Side-chain variants of an antibody Fv modelled against the toxin RelE

A loop proline, flanked in sequence by a lysine and an aspartate and with several histidines nearby, marks the site considered here on RelE, the toxin of a bacterial addiction module. The binder is an antibody Fv. Every structure is a model, and every statement about binding is a prediction drawn from such models, not a measurement.

Target sequence: MFVLKPTNQFDKDIKLMKKRSAKNINLIKDFLFKLEIDGVSGIDKKHRPHKLVGNYKDNWEAHIKPDLLIIWFEITEEKEIILLRVGTHSDLF

Starting design: VH: QVQLVQSGAEVKKPGASVKVSCKAFGYTFTDSYIHWVRQAPGQGLEWVGWIKADVGGTNYAQKFQGRVTMTRDTSISTAYMELSRLRSDDTAVYYCARQLLKEAYFDIWGQGTMVTVSS VL: DIQMTQSPSSVSASVGDRVTIACRASESIDGSLNWYQQRPGKAPQLLIYAATNLHSGVPSRFSGSGSGTDFTLTINSLQPEDFATYYCQQYDELPLTFGGGTKLEIK

Modelled complex:
Amino acid sequence: MFVLKPTNQFDKDIKLMKKRSAKNINLIKDFLFKLEIDGVSGIDKKHRPHKLVGNYKDNWEAHIKPDLLIIWFEITEEKEIILLRVGTHSDLF
Amino acid sequence: QVQLVQSGAEVKKPGASVKVSCKAFGYTFTDSYIHWVRQAPGQGLEWVGWIKADVGGTNYAQKFQGRVTMTRDTSISTAYMELSRLRSDDTAVYYCARQLLKEAYFDIWGQGTMVTVSS
Amino acid sequence: DIQMTQSPSSVSASVGDRVTIACRASESIDGSLNWYQQRPGKAPQLLIYAATNLHSGVPSRFSGSGSGTDFTLTINSLQPEDFATYYCQQYDELPLTFGGGTKLEIK
């Protein structure tokens, strides 16, 4: 099991998403539950987890929905996941 | 000027494959997804899938899974869609469409490539 | 899959008229809806994104409204160049899906 550690910005992203969509919050919770179990290895291929380039180089990204993205960093040796961002393309880029 | 330019029309027999190209001009190709959308004669629009140009990651609509392959060549700013085991109901105009990384819509479309599958 | 239902399938109107096109999603998509215009023999073009936002360069006579399952595209003071087919498109979940289209004919 991984320990999920949200950044301050991730917490802000979540607060914004709570105002927008209860549906998206539930989808994020479901995704985070699976991420907590086995990290990226526990994520269904439909979410297309991949490492980013550019500003978020070496961080993971997945599509929870077509316009709902989550970005995180894995510290495999420590069984830790740093939750960086969650939001729309417009929110994140 | 920003544009997507597609390869020319194709006529194929059932069972063959087709590969359509989509070359990007006037913007940084790797700052985008390229979507493929088809339109059968007289019909509406159907999403086939996307490719994220920077890393080459893809997602396909389930009905095309196993028959479609999307690739890109960043050195020439070109995306490709290959559809195999063609059948007559694959006859359509195939469009590529750009989604910039910061957007959630298709702002620029290619001119379309007619693919005709007939026995 | 989310089914998008457009109505009417076609409409005839005169230059200067107001036209309203409806789009209904089979389940809530919040505001995750785009509108495209396709003129005969041409590729689609973006009109409205995120249900209500006018894309750059699109005339102000176009507007979008709605949220959840019910959306509308409105054309105020119809012009000859508005003769086209209009498609809604949801991006709430994969696969991305389009409405069946509404063909707008000028009387």

Numbering runs sequentially along each chain. Binder residues carry VH or VL, and all others belong to RelE. In the starting design, the first running best, RelE Pro66 lies against VH Trp50, VL Leu94 and VL Leu96. The heavy chain also meets His50, His63 and His89, while the light chain reaches Lys23 and Lys65.

(1) Swapping VH tyrosine 33 to glycine and VH valine 55 to tyrosine is predicted to impair binding severely. In CDR-H1, VH Tyr33 rests against His63 and His89 and hydrogen-bonds to them; in CDR-H2, VH Val55 touches His50. The variant cannot be placed reliably. Losing a ring at one position or crowding the other could be responsible.

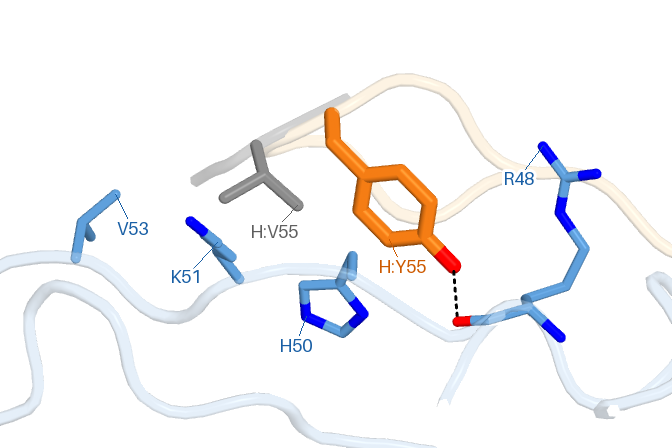
VH valine 55 to tyrosine beside RelE Arg48, His50, Lys51 and Val53, with the old side chain gray, the new one orange and target residues blue. Here and below, any dashes link polar atoms that lie close in one sampled model; the text follows the consensus of the predictions, so the two can differ.

(2) With VL tyrosine 91 changed to histidine in CDR-L3, computed binding goes down sharply. The tyrosine lies against Asp67, next to the target proline, whereas the histidine variant has no dependable pose. A smaller, more polar ring may cover this loop less well.

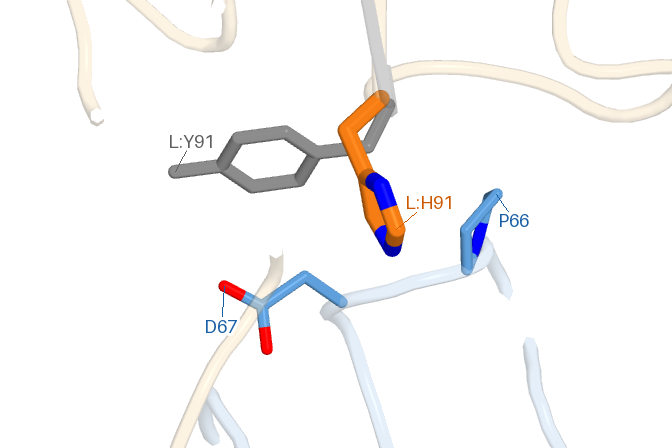
VL tyrosine 91 to histidine, with RelE Pro66 and Asp67.

(3) The swap of VL aspartate 92 to tyrosine is strongly disfavored by the calculation. This CDR-L3 carboxylate forms salt bridges with Lys23 and Lys65. The new contacts are uncertain, but a bulky neutral ring cannot balance those positive charges, which probably explains the loss.

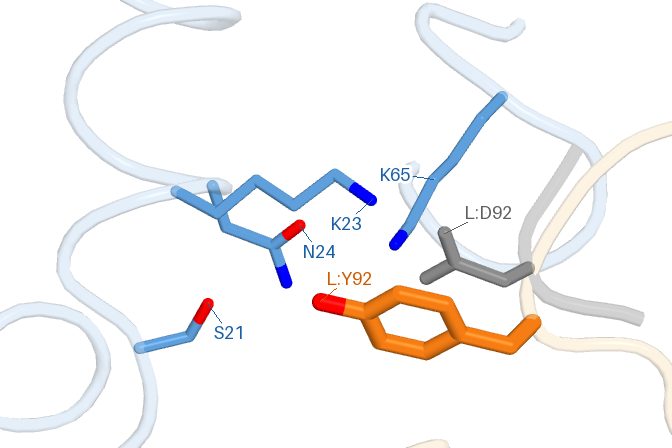
VL aspartate 92 to tyrosine, near RelE Ser21, Lys23, Asn24 and Lys65.

(4) Changing VH lysine 52 to tyrosine in CDR-H2 is expected to give a much weaker binder. The lysine lies along His50, and no trustworthy arrangement emerges for its replacement. The position may need a flexible chain, a positive charge or both.

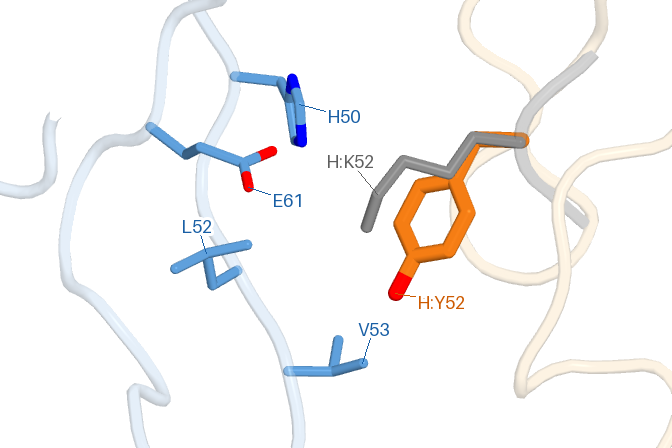
VH lysine 52 to tyrosine, overlaid on the earlier design's pose, with RelE His50, Leu52, Val53 and Glu61.

(5) On swapping VH glutamine 99 to tyrosine, the modelled interface deteriorates markedly. The glutamine, at the base of CDR-H3, only grazes His89, and the variant's placement is unresolved. So faint a contact does not explain the result; the larger ring might disturb the loop's shape.

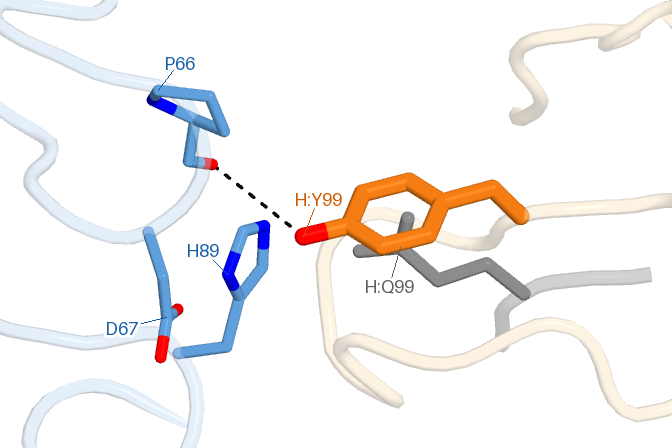
VH glutamine 99 to tyrosine, with RelE Pro66, Asp67 and His89.

(6) Combining VH tyrosine 33 to leucine with VL glutamate 93 to aspartate is predicted to impair binding greatly. VL Glu93 in CDR-L3 merely brushes Pro66, while VH Tyr33 makes hydrogen bonds to His63 and His89 that a leucine side chain cannot. The heavy-chain swap is the likelier cause, but neither is isolated and the variant lacks a reliable model.

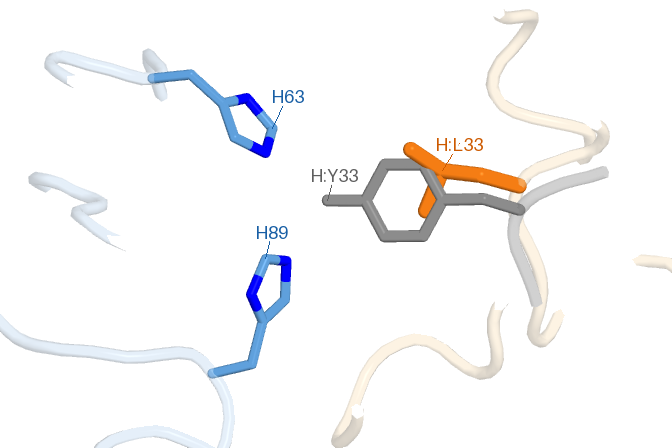
VH tyrosine 33 to leucine, with RelE His63 and His89.

(7) Swapping VH leucine 101 to phenylalanine and VL leucine 94 to isoleucine leaves computed binding essentially unchanged. In CDR-H3, the leucine skims His89 and Phe93, and the new ring settles against Phe93. In CDR-L3, isoleucine preserves the contact with Pro66. These hydrophobic exchanges may each be neutral or may offset one another, and neither is kept.

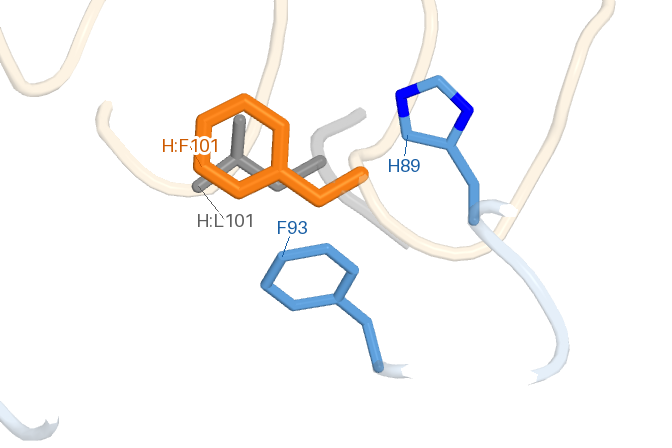
VH leucine 101 to phenylalanine, beside RelE His89 and Phe93.

(8) A variant with VH tyrosine 33 changed to threonine and VH tryptophan 50 to serine is expected to be a weaker binder. The tyrosine covers His63 and His89, and the CDR-H2 tryptophan covers His63 and Pro66. Short hydroxyl side chains probably cannot fill that space. With the pose uncertain, it is unclear why the penalty is milder than in variants 1 and 6.

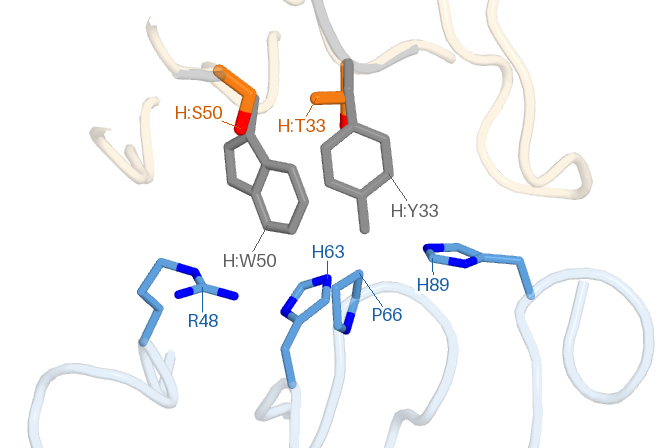
VH tyrosine 33 to threonine and VH tryptophan 50 to serine, overlaid on the earlier design's pose, with RelE Arg48, His63, Pro66 and His89.

(9) When VH lysine 102 is swapped to aspartate, computed binding falls steeply. This CDR-H3 lysine leans on Phe93; the aspartate variant finds no convincing position. Aspartate lacks the long hydrocarbon stretch suited to an aromatic neighbor and also reverses the charge, and either difference could matter.

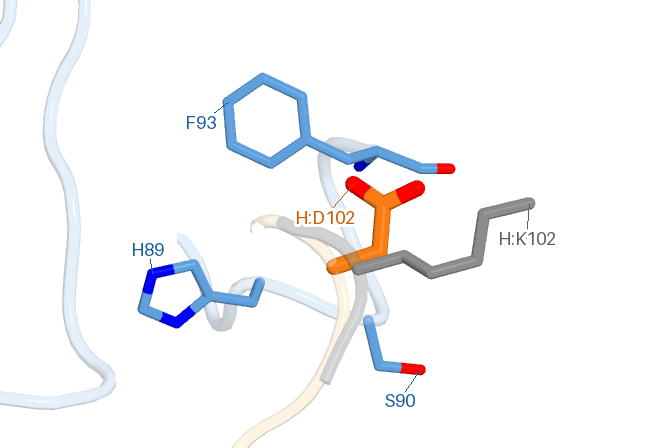
VH lysine 102 to aspartate, overlaid on the earlier design's pose, with RelE His89, Ser90 and Phe93.

(10) Pairing VH lysine 102 to glutamine with VH alanine 104 to asparagine is heavily disfavored by the calculation. The original CDR-H3 residues meet Phe93 and Asp67, respectively, and their replacements' contacts cannot be assigned. Glutamine may substitute poorly for lysine, or asparagine may be too large beside Asp67.

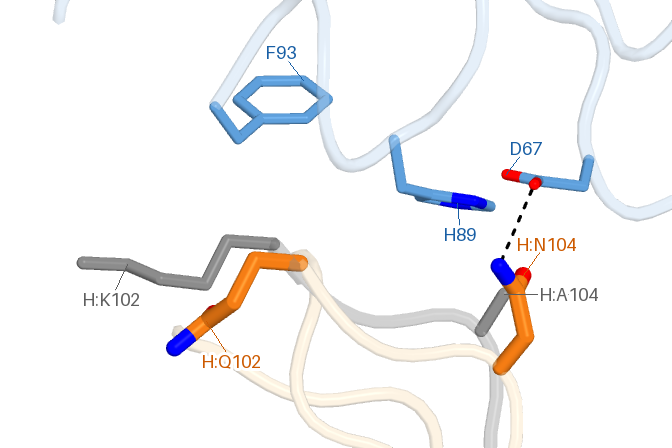
VH lysine 102 to glutamine and VH alanine 104 to asparagine, with RelE Asp67, His89 and Phe93.

(11) Changing VH glutamate 103 to asparagine is predicted to improve binding, and this variant becomes the running best. Old and new residues alike make only glancing contact with His89, so direct contacts do not account for the gain. Removing a negative charge from CDR-H3, which approaches Asp67, is one possible reason.

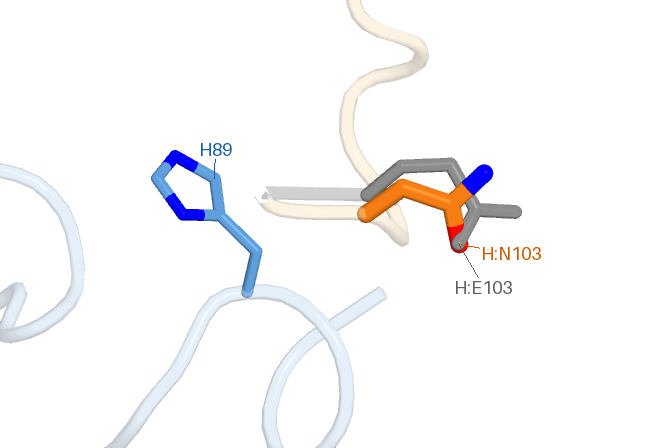
VH glutamate 103 to asparagine, near RelE His89.

(12) With VH lysine 52 swapped to asparagine, the modelled interface deteriorates severely. In the running best, this lysine forms a salt bridge with Glu61 on a target strand. The variant cannot be positioned with confidence. Tyrosine and asparagine differ greatly in size yet both fare badly, suggesting that a long, positively charged side chain is what suits this position.

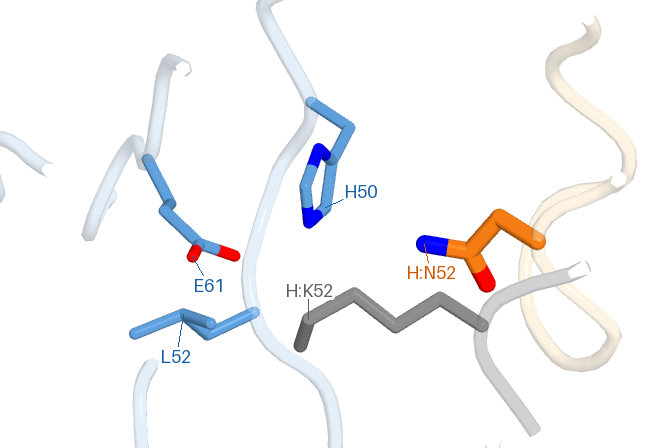
VH lysine 52 to asparagine, with RelE His50, Leu52 and Glu61.

(13) Combining VL glutamate 93 to aspartate with VL leucine 94 to tryptophan is expected to give a much stronger binder, and both swaps join the running best. Either acid only brushes Pro66. The tryptophan keeps leucine's contact with Pro66 and extends to His63, while VH Asn59 regains a contact with Arg48 seen at the start. Aromatic faces often pack well against proline, making the indole the plausible contributor, although this variant does not separate the swaps.

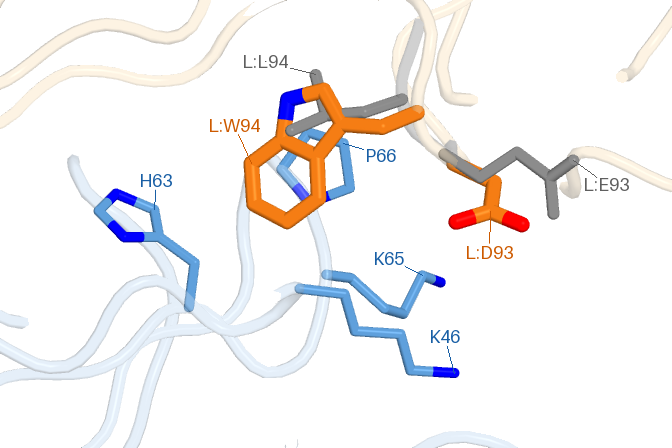
VL leucine 94 to tryptophan and VL glutamate 93 to aspartate, with RelE Lys46, His63, Lys65 and Pro66.

(14) On changing VL tryptophan 94 to methionine, computed binding goes down, so tryptophan stays. Methionine still meets Pro66 but gives up His63, and a main-chain hydrogen bond between VH Lys102 and RelE Ser90 also disappears. This single swap supports a contribution from the tryptophan itself, perhaps because a broad, rigid ring fills the space better than an aliphatic chain.

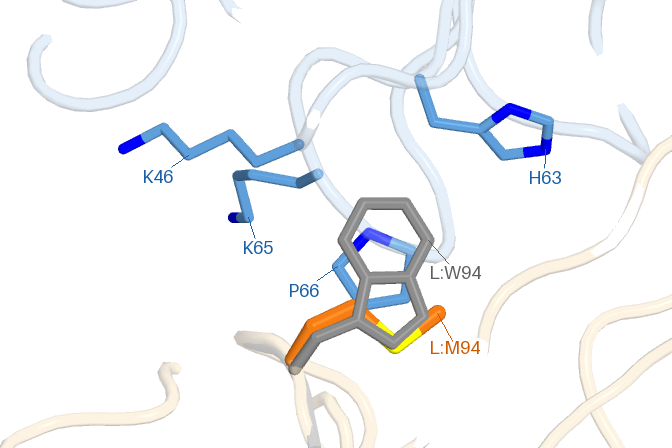
VL tryptophan 94 to methionine, with RelE Lys46, His63, Lys65 and Pro66.

(15) The swap of VH glycine 57 to valine is favored by the calculation and is carried forward. The CDR-H2 glycine has no persistent contact with RelE, whereas valine sits against Arg48 and His50. VH Tyr33 loses its hydrogen bond to His63, but the added packing on this target loop appears to outweigh that cost.

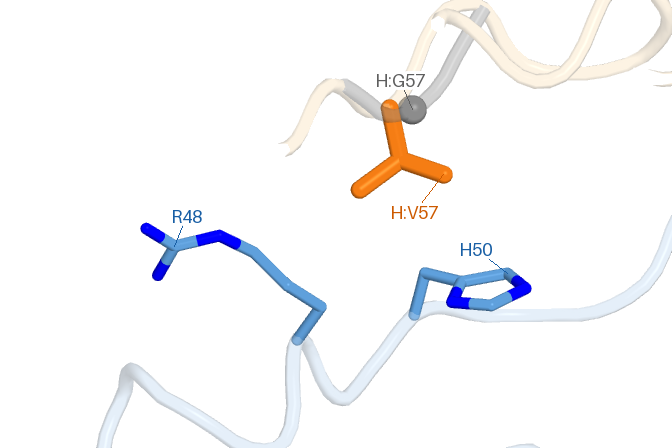
VH glycine 57 to valine, beside RelE Arg48 and His50.

Variant 15 is the best design overall and is predicted to bind far better than the start. It carries VH Val57, VH Asn103, VL Asp93 and VL Trp94.

Final design: VH: QVQLVQSGAEVKKPGASVKVSCKAFGYTFTDSYIHWVRQAPGQGLEWVGWIKADVGVTNYAQKFQGRVTMTRDTSISTAYMELSRLRSDDTAVYYCARQLLKNAYFDIWGQGTMVTVSS VL: DIQMTQSPSSVSASVGDRVTIACRASESIDGSLNWYQQRPGKAPQLLIYAATNLHSGVPSRFSGSGSGTDFTLTINSLQPEDFATYYCQQYDDWPLTFGGGTKLEIK

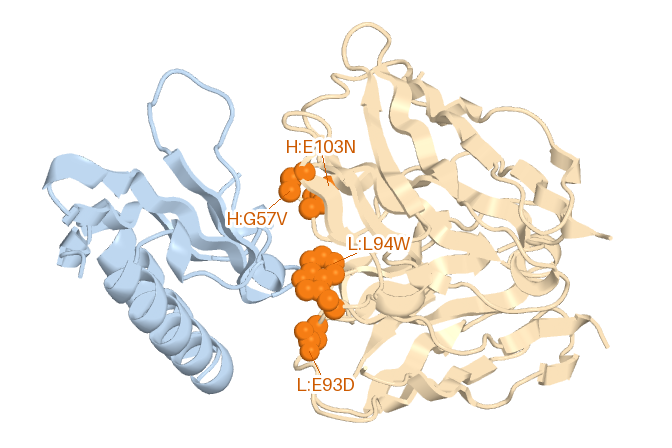
The whole final complex, with RelE pale blue, the Fv pale orange and side chains that differ from the start as orange spheres.

The predictions favor a binder that covers RelE's proline loop and neighboring histidines with aromatic and hydrophobic side chains. In the final model, VL Trp94 and VL Leu96 lie against Pro66, and VL Tyr91 and the small VH Ala104 against Asp67. VH Trp50 covers Arg48 and His63, while VH Tyr33 rests on His63 and His89 and hydrogen-bonds to the latter. Compact valines at VH 55 and VH 57 extend the packing around His50.

Around this center, the calculations prefer matched charges: VL Asp92 for Lys23 and Lys65, and VH Lys52 for Glu61. They also favor lysine at VH 102, beside Phe93, and neutral asparagine over glutamate at VH 103. The changes they argue against are removing those salt bridges, placing aspartate at VH 102 or tyrosine at VH 99, and shrinking the interface aromatics, although the evidence for VH Tyr33 and VH Trp50 comes only from paired swaps.